# Designing an antibody Fv against OR486

OR486 is a synthetic protein construct, and the sequence used here may be a single domain of it. The binder is an antibody Fv made of heavy-chain (HC) and light-chain (LC) variable domains.

Target sequence: MPSEEEEKRRAKQVAKEKILEQNPSSKVQVRRVQKQGNTIRVELEITENGKKTNITVEVEKQGNTFTVKRITETVGSLEHHHHHH

Starting design: VH: EVQLVESGPALVKPTQTLTLTCSFSGFSESIERQYVSWIRQPPGKALEWLALIYEKNGNTYITYSSSLKTRLTISKDTSKSQVVLTMTNMDPVDTATYYCARLIFDRRTLSYYVDLWGRGTLVTVSS VL: QPVLTQPPSASGTPGQRVTISCSGSSSDTEDFSVSWYQQVPGTAPKLLIYGSTYRPSGVPDRFSGSKSATSASLAISGLQSEDEADYYCAARDVETSTVLVFGGGTKLTVL

Structure prediction before any mutation:
């Protein structure tokens, strides 16, 4: 079984892959990684043309696979949901 | 064999709009999964990236060179396996060979690279 | 703004090892990844190295790449006369939101 550290590393990698595939010219910085059962939340800051956007990527562990299940964008004090599979 | 072929005018007058078409052939999969860029090279000078277009799961990703973005439009016509670049207000300094290019996203390094270049088409803007 | 700096020229004799540097400034360390292209005059560029160190199928193993935090190198061992060409590095520049920034190029002369 992979350690919690290894699970977080893999979830971080999968989250960054998903975001960079959709945002080729953006800077993507990991701010926080939290495990909640089989779900690993990766909090990212995306910078493009000086504009910063906060994104949360929920990664689900299913055996040895890590799959993006939800992407949530936060704008100001209101949460803004984007769903991708 | 997979090929990218650029087409468009060889000569353009100043202030005119340039339209270049990149045609894909020999592909086993749809061009909508391809990352496609235009890159130019003035005679005797360095390569310059112009634009990128990629479509995935109904989402379109387009980025332009910041210095040229007000003059550029890139689009895909998936039914024709073509990518089109339009560049407005052409000037003699825009004389260059224009390349269509396929980019690959490398998941290991989280970076893009060009794996396939078209042969290029020289566009001369008269002085 | 970060610029990819290459020496304008390099040279070597057949059989020698030559290195071409590519220096730039990206963020702190982790996002610098370089690709290398060979361009024989009058032809389109050709991919030699991607991800700083990976060689695609069909590229001779005498071409190799390496990197550090803000620089990269292309090495050509066993130099051959057909290696005479222009060489370009490219990298992503997040500060200008540019997918590929190319270096100014290095003209390699084989003597």
């Amino acid at each position: 079984m992979p350690s919690e550290e290894e699970e977080k590393r893999r979830a971080k990698q999968v989250a960054k892959e998903k975001i960079l595939e959709q945002n080729p010219s953006s800077k993507v910085q990991v701010r926080r990684v939290q495990k909640q059962g089989n779900t690993i939340r990766v909090e990212l800051e995306i910078t493009e043309n000086g504009k910063k956007t906060n994104i949360t990527v929920e990664v689900e562990k299913q055996g040895n696979t890590f799959t993006v299940k939800r992407i949530t964008e936060t704008v100001g004090s209101l949460e803004h949901h984007h769903h991708h599979h | 064999e997979v090929q990218l072929v650029e087409s468009g005018p060889a000569l353009v007058k100043p202030t005119q709009t340039l339209t270049l078409t990149c045609s894909f052939s020999g592909f086993s999969e749809s061009i909508e999964r391809q990352y496609v860029s235009w890159i130019r090279q003035p005679p005797g000078k360095a390569l310059e990236w112009l634009a990128l277009i990629y479509e995935k799961n109904g989402n379109t990703y387009i980025t332009y060179s910041s210095s040229l973005k007000t003059r550029l439009t890139i689009s895909k016509d998936t039914s024709k396996s073509q990518v089109v670049l339009t560049m407005t207000n052409m000037d003699p300094v825009d004389t260059a060979t224009y390349y269509c290019a396929r980019l690959i996203f490398d998941r290991r390094t989280l970076s893009y690279y060009v794996d396939l270049w078209g042969r290029g088409t020289l566009v001369t803007v008269s002085s | 703004q970060p610029v990819l700096t290459q020496p304008p020229s390099a040279s070597g004799t057949p059989g020698q090892r030559v290195t071409i540097s590519c220096s730039g400034s990206s963020s702190d360390t982790e996002d610098f990844s370089v690709s290398w292209y060979q361009q024989v005059p009058g032809t389109a560029p050709k991919l030699l190295i991607y991800g700083s160190t990976y060689r695609p199928s069909g590229v001779p193993d005498r071409f190799s790449g390496s990197k550090s935090a803000t620089s990269a190198s292309l090495a050509i061992s066993g130099l051959q006369s057909e290696d005479e060409a222009d060489y370009y590095c490219a990298a992503r520049d997040v500060e200008t939101s540019t997918v590929l920034v190319f270096g100014g190029g290095t003209k390699l002369t084989v003597l």

The site runs from a helix (Gln13, Lys16, Glu17 and Leu20 to Gln22) through a loop (Asn23 to Ser26) to strand residue Lys27, with Glu48 and Asn49 alongside. Binder residues carry HC or LC and are numbered sequentially along each chain, not by an antibody scheme; unprefixed residues belong to the target. Every structure and outcome here is predicted, and none is measured. Each variant is built on and compared with the current lead, initially the starting design.

## HC Tyr35Gly

HC Tyr35Gly underperforms in silico and is dropped. The CDR-H1 tyrosine hydrogen-bonds to the backbone of Glu21, near the end of the helix. With glycine, the model cannot place the Fv reliably, which suggests that the bond, the ring's bulk or both help seat it.

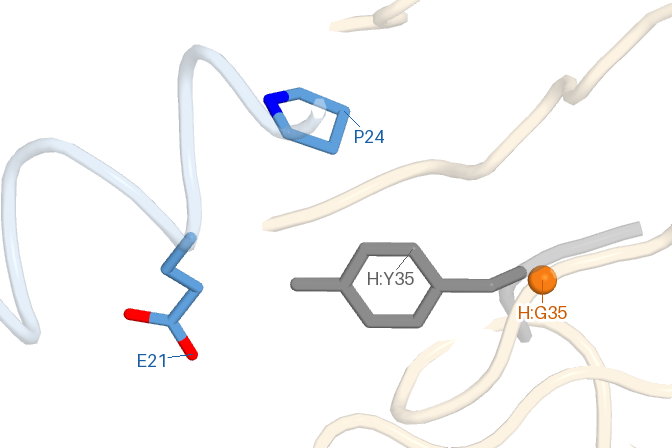
HC Tyr35Gly near target Glu21 and Pro24, with the old side chain gray, the new one orange and target residues blue. Each close-up shows one of several predicted models, with close polar atoms joined by dashes; only those that persist from model to model count as bonds in the text.

## HC Lys56Arg / LC Arg92Lys

HC Lys56Arg/LC Arg92Lys ranks higher and becomes the current lead. In CDR-H2, arginine keeps the lysine's salt bridge to Glu21 and also rests against Glu21 and Gln22, although HC Tyr61 loses contact with Gln22. In CDR-L3, lysine keeps the arginine's hydrogen bond to the Ser26 backbone and adds one to the Pro24 backbone. Its compact ammonium group may suit the loop's carbonyls, but either mutation could account for the gain.

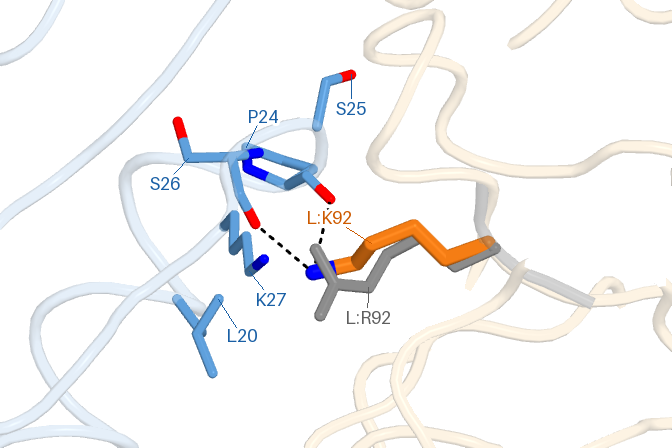
LC Arg92Lys with target Leu20 and Pro24 to Lys27.

## LC Ser97Thr

By the model, LC Ser97Thr is far less likely to bind. The CDR-L3 serine hydrogen-bonds to the Asn49 backbone and, through its own backbone, to Ser25. Threonine keeps the hydroxyl, yet no dependable complex emerges. Its extra methyl group may crowd this spot or distort the CDR.

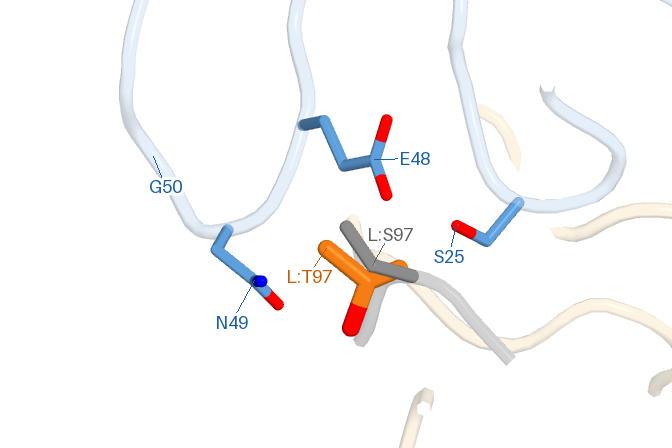
LC Ser97Thr with target Ser25, Glu48, Asn49 and Gly50.

## HC Arg107Lys / LC Val94Ile

The pair HC Arg107Lys/LC Val94Ile ranks much lower. In CDR-H3, arginine forms salt bridges with Glu17 and Glu21; lysine keeps the Glu17 contacts and a backbone hydrogen bond to Gln13 but gives up Glu21. In CDR-L3, isoleucine lies against Lys27 just as valine does, while LC Ser97 gains contact with Ser25. The lost bridge and the added bulk are both possible causes.

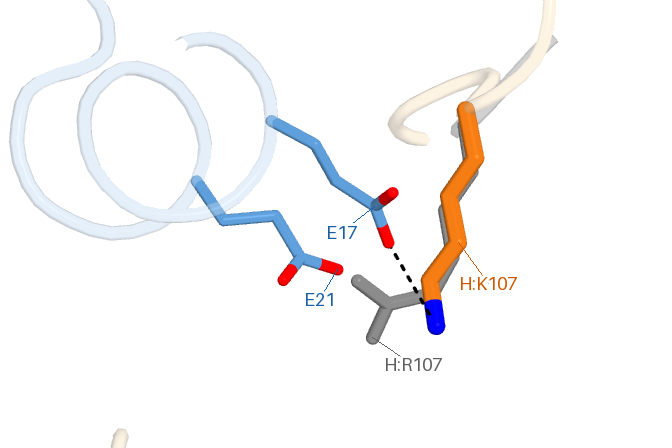
HC Arg107Lys with target Glu17 and Glu21.

## HC Tyr112Phe / LC Ser97Gly

HC Tyr112Phe/LC Ser97Gly underperforms badly in silico. The CDR-H3 tyrosine hydrogen-bonds to the Leu20 and Glu21 backbone and covers Pro24, whereas phenylalanine only covers the proline. Glycine merely grazes Ser25 and Asn49, the serine's bonding partners. HC Arg56 also loses packing, though LC Val99 picks up Ser25. Both mutations remove a bonded hydroxyl, so either may be costly.

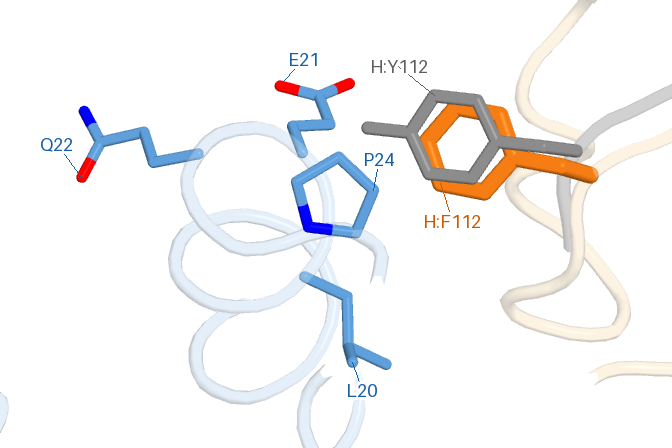
HC Tyr112Phe with target Leu20, Glu21, Gln22 and Pro24.

## LC Asp31Glu / LC Thr98Asp

With LC Asp31Glu/LC Thr98Asp, the design ranks far lower, and its docking becomes uncertain. The CDR-L1 aspartate only brushes Lys16, and the CDR-L3 threonine only brushes Ser25. Such faint contacts do not explain so large a drop.

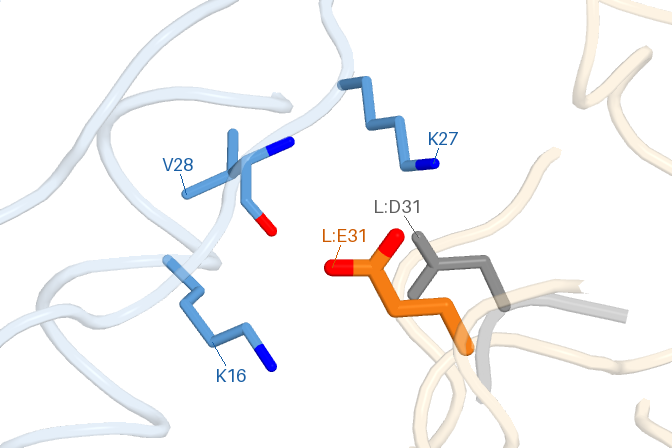
LC Asp31Glu with target Lys16, Lys27 and Val28.

## LC Asp31Asn

LC Asp31Asn is much less likely to bind, by the model, which settles on no clear placement. Asparagine keeps the aspartate's size but removes its charge near Lys16. Since charge-preserving glutamate also fares poorly, albeit in a pair, both charge and length may matter, perhaps by shaping CDR-L1.

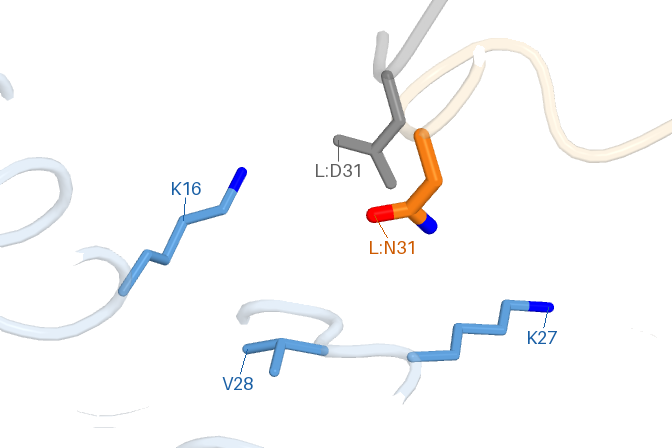
LC Asp31Asn with target Lys16, Lys27 and Val28.

## HC Arg107Lys / LC Phe32His

HC Arg107Lys/LC Phe32His outperforms the current lead in silico and replaces it. The lysine keeps its packing and salt bridge with Glu17 but loses the arginine's links to Gln13 and Glu21. Neither phenylalanine nor histidine in CDR-L1 touches the target consistently, so contacts leave the gain unexplained. Lysine is evidently tolerable here, hinting that LC Val94Ile caused the earlier drop, unless histidine is compensating.

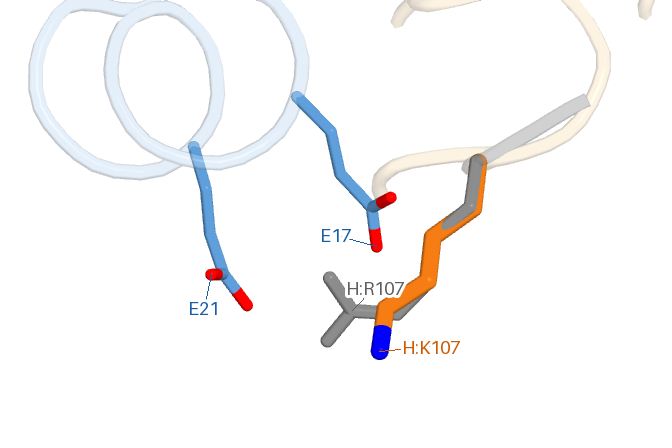
HC Arg107Lys with target Glu17 and Glu21.

## LC Lys92Ile / LC Ser97Lys

LC Lys92Ile/LC Ser97Lys ranks far below the current lead, with no trustworthy binding mode. Isoleucine cannot supply the lysine's hydrogen bonds to the Pro24 and Ser26 backbone, and a long, charged side chain replaces the serine bonded to Asn49. Either could loosen CDR-L3's grip.

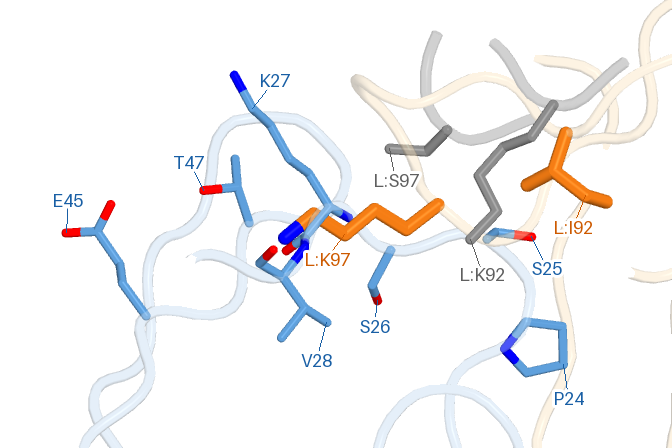
LC Ser97Lys and LC Lys92Ile, laid onto the earlier design's pose, with target Pro24 to Val28, Glu45 and Thr47.

## LC Ser97Ala

The model finds LC Ser97Ala far less likely to bind. Alanine makes a backbone hydrogen bond to Ser25 but loses the serine's bond to Asn49, and LC Val99 slips off Pro24. Taken with threonine, this suggests that the position needs both a hydroxyl and a small, unbranched shape.

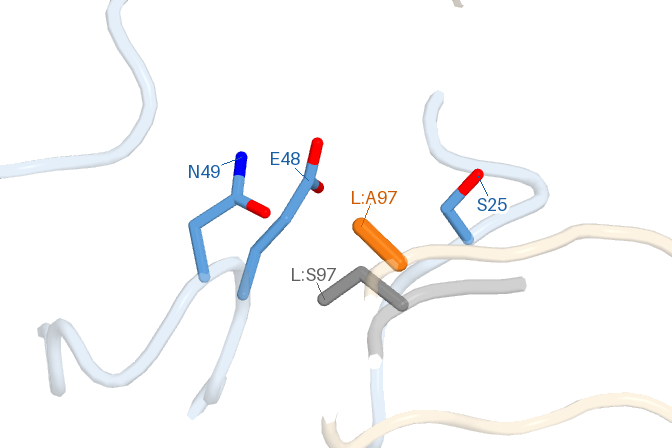
LC Ser97Ala with target Ser25, Glu48 and Asn49.

## HC Tyr112Met / LC Ser97Gln

In silico, HC Tyr112Met/LC Ser97Gln underperforms by a wide margin. Methionine still touches Pro24 but cannot make the tyrosine's bonds to the helix backbone. Glutamine lies along Ser25, Glu48 and Asn49 without the serine's hydrogen bond. HC Tyr61 regains Gln22, but HC Tyr54 and LC Val99 lose Pro24, and HC Arg56 loses packing against Glu21. Surface contact seems a poor substitute for these hydrogen bonds.

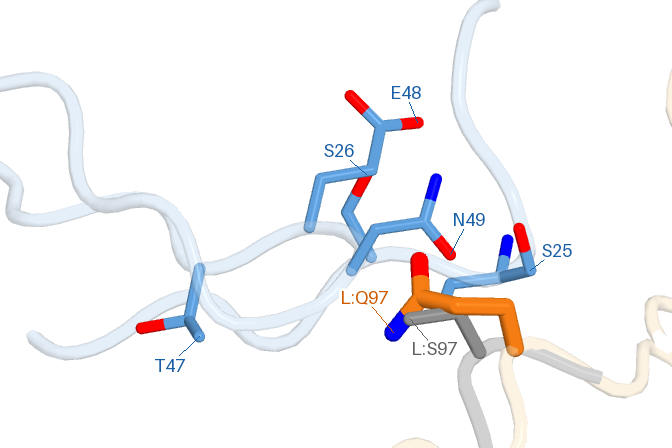
LC Ser97Gln with target Ser25, Ser26, Thr47, Glu48 and Asn49.

## HC Tyr54Asp / LC Ser97Leu

HC Tyr54Asp/LC Ser97Leu ranks much lower and yields no convincing complex. The CDR-H2 tyrosine hydrogen-bonds to the Gln22 backbone and leans on Gln22 and Pro24; aspartate removes that ring and brings negative charge toward an acidic helix. Leucine cannot reproduce the serine's bond to Asn49, which alone might explain the result.

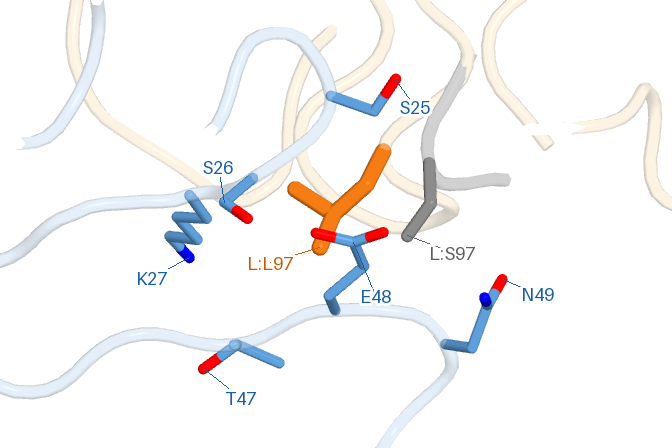
LC Ser97Leu, laid onto the earlier design's pose, with target Ser25 to Lys27 and Thr47 to Asn49.

## LC Asp31Lys

LC Asp31Lys underperforms sharply in silico, leaving the Fv's position unresolved. The aspartate has no consistent target contact in the current lead. Repulsion from Lys16 is conceivable, but an indirect role in CDR-L1 shape would better cover all the substitutions tried here.

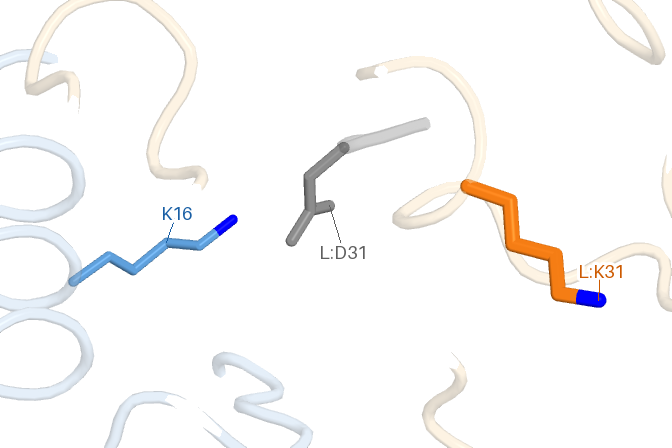
LC Asp31Lys, laid onto the earlier design's pose, with target Lys16.

## HC Phe105Leu

By the model, HC Phe105Leu makes binding much less likely. The CDR-H3 phenylalanine sits against Glu17, Leu20 and Glu21, which leucine scarcely reaches. HC Tyr112 also loses its bond to Glu21, though HC Tyr61 gains Gln22. Hydrophobicity alone appears insufficient; the broad ring probably fills this helix face and supports its neighbor.

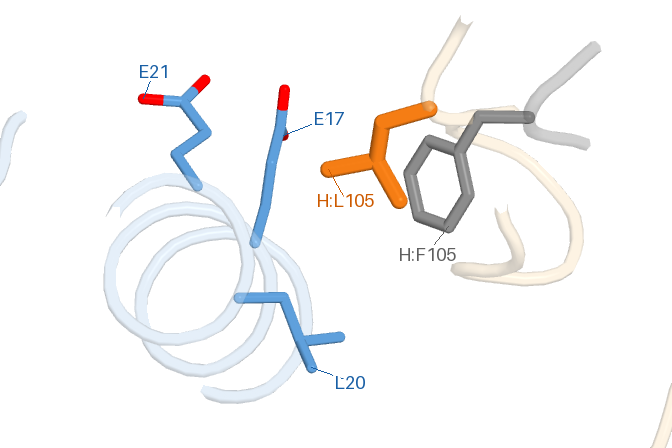
HC Phe105Leu with target Glu17, Leu20 and Glu21.

## HC Tyr54Trp

HC Tyr54Trp ranks higher and is carried forward as the current lead. Tryptophan keeps the contact with Pro24 but gives up the tyrosine's hydrogen bond and packing with Gln22. HC Arg56 also loses its Glu21 salt bridge, and LC Lys92 its packing against Ser25. These losses do not explain the improvement, though a larger aromatic face may fit the proline better.

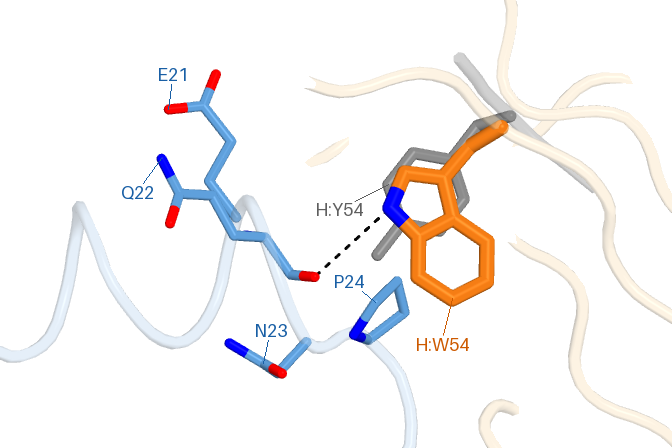
HC Tyr54Trp with target Glu21 to Pro24.

## HC Leu52Phe / HC Leu110Ile

The combination HC Leu52Phe/HC Leu110Ile ranks far lower. In CDR-H2, phenylalanine meets Pro24 as leucine does. In CDR-H3, isoleucine keeps Glu17 and Leu20 but loses Lys16. Despite some new packing nearby, the hydrogen bonds from HC Tyr35 to Glu21 and HC Tyr112 to Leu20 disappear, as does LC Ser97's packing against Asn49. Extra bulk or altered branching may displace these neighbors.

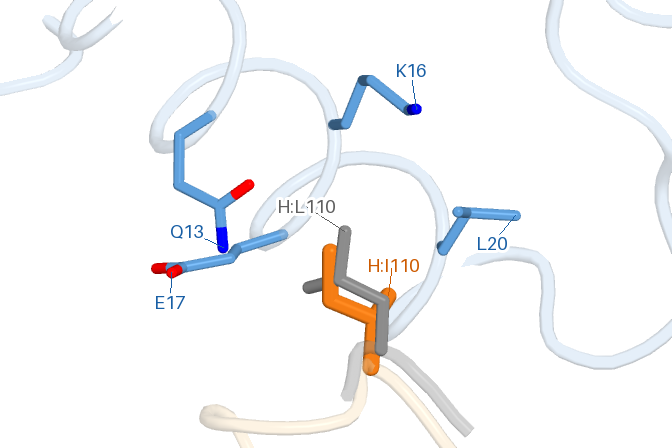
HC Leu110Ile with target Gln13, Lys16, Glu17 and Leu20.

## HC Phe105Arg / LC Asp28Gly

HC Phe105Arg/LC Asp28Gly is far less likely to bind, according to the model, and has no well-defined pose. Arginine could in principle pair with Glu17 or Glu21, but it removes the ring covering them and Leu20. The CDR-L1 aspartate only skims Lys27. The leucine result points toward the lost ring, although glycine may contribute.

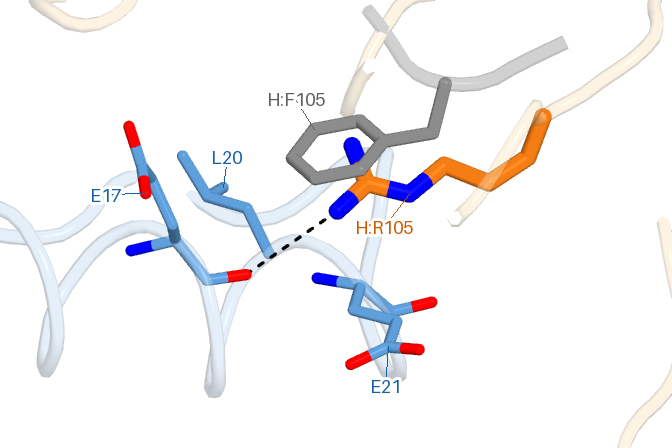
HC Phe105Arg with target Glu17, Leu20 and Glu21.

## The final design

The best design carries HC Tyr54Trp/Lys56Arg/Arg107Lys and LC Phe32His/Arg92Lys. It far outperforms the starting design in silico, and its interface is predicted with confidence.

Final sequence: VH: EVQLVESGPALVKPTQTLTLTCSFSGFSESIERQYVSWIRQPPGKALEWLALIWERNGNTYITYSSSLKTRLTISKDTSKSQVVLTMTNMDPVDTATYYCARLIFDKRTLSYYVDLWGRGTLVTVSS VL: QPVLTQPPSASGTPGQRVTISCSGSSSDTEDHSVSWYQQVPGTAPKLLIYGSTYRPSGVPDRFSGSKSATSASLAISGLQSEDEADYYCAAKDVETSTVLVFGGGTKLTVL

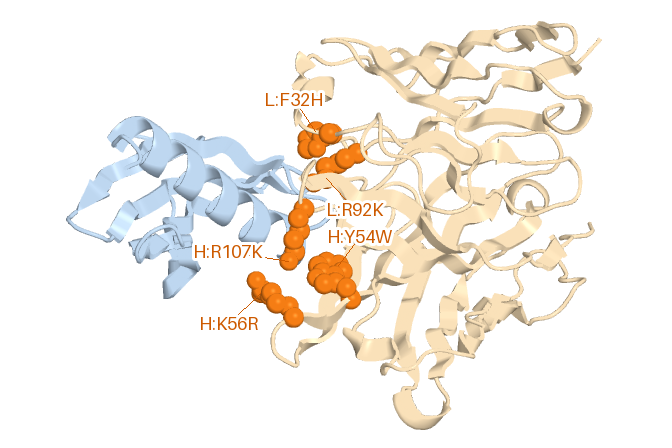
The whole final complex, with the target pale blue, the binder pale orange and side chains that differ from the start as orange spheres.

## What OR486 wants from a binder

Along the helix, the predictions favor an aromatic ring at HC 105 over Glu17, Leu20 and Glu21, flanked by HC Leu110 and a positive charge at HC 107 for Glu17. Tyrosines at HC 35 and HC 112 supply hydrogen bonds to the backbone at the helix end. They also surround Pro24, together with HC Leu52, HC Trp54 and LC Val99, while HC Arg56 rests against Gln22.

On the light chain, the predictions favor lysine at LC 92 for the loop backbone, valine at LC 94 beside Lys27 and serine at LC 97 for Asn49. Aspartate is preferred at LC 31 despite its minimal contact.

The clearest changes to avoid are replacing LC Ser97 or LC Asp31 and removing the rings at HC 35 or HC 105. Losing the HC Tyr112 hydroxyl or reshaping HC Leu52, HC Leu110 or LC Val94 also looks unfavorable, though that evidence comes only from paired mutations.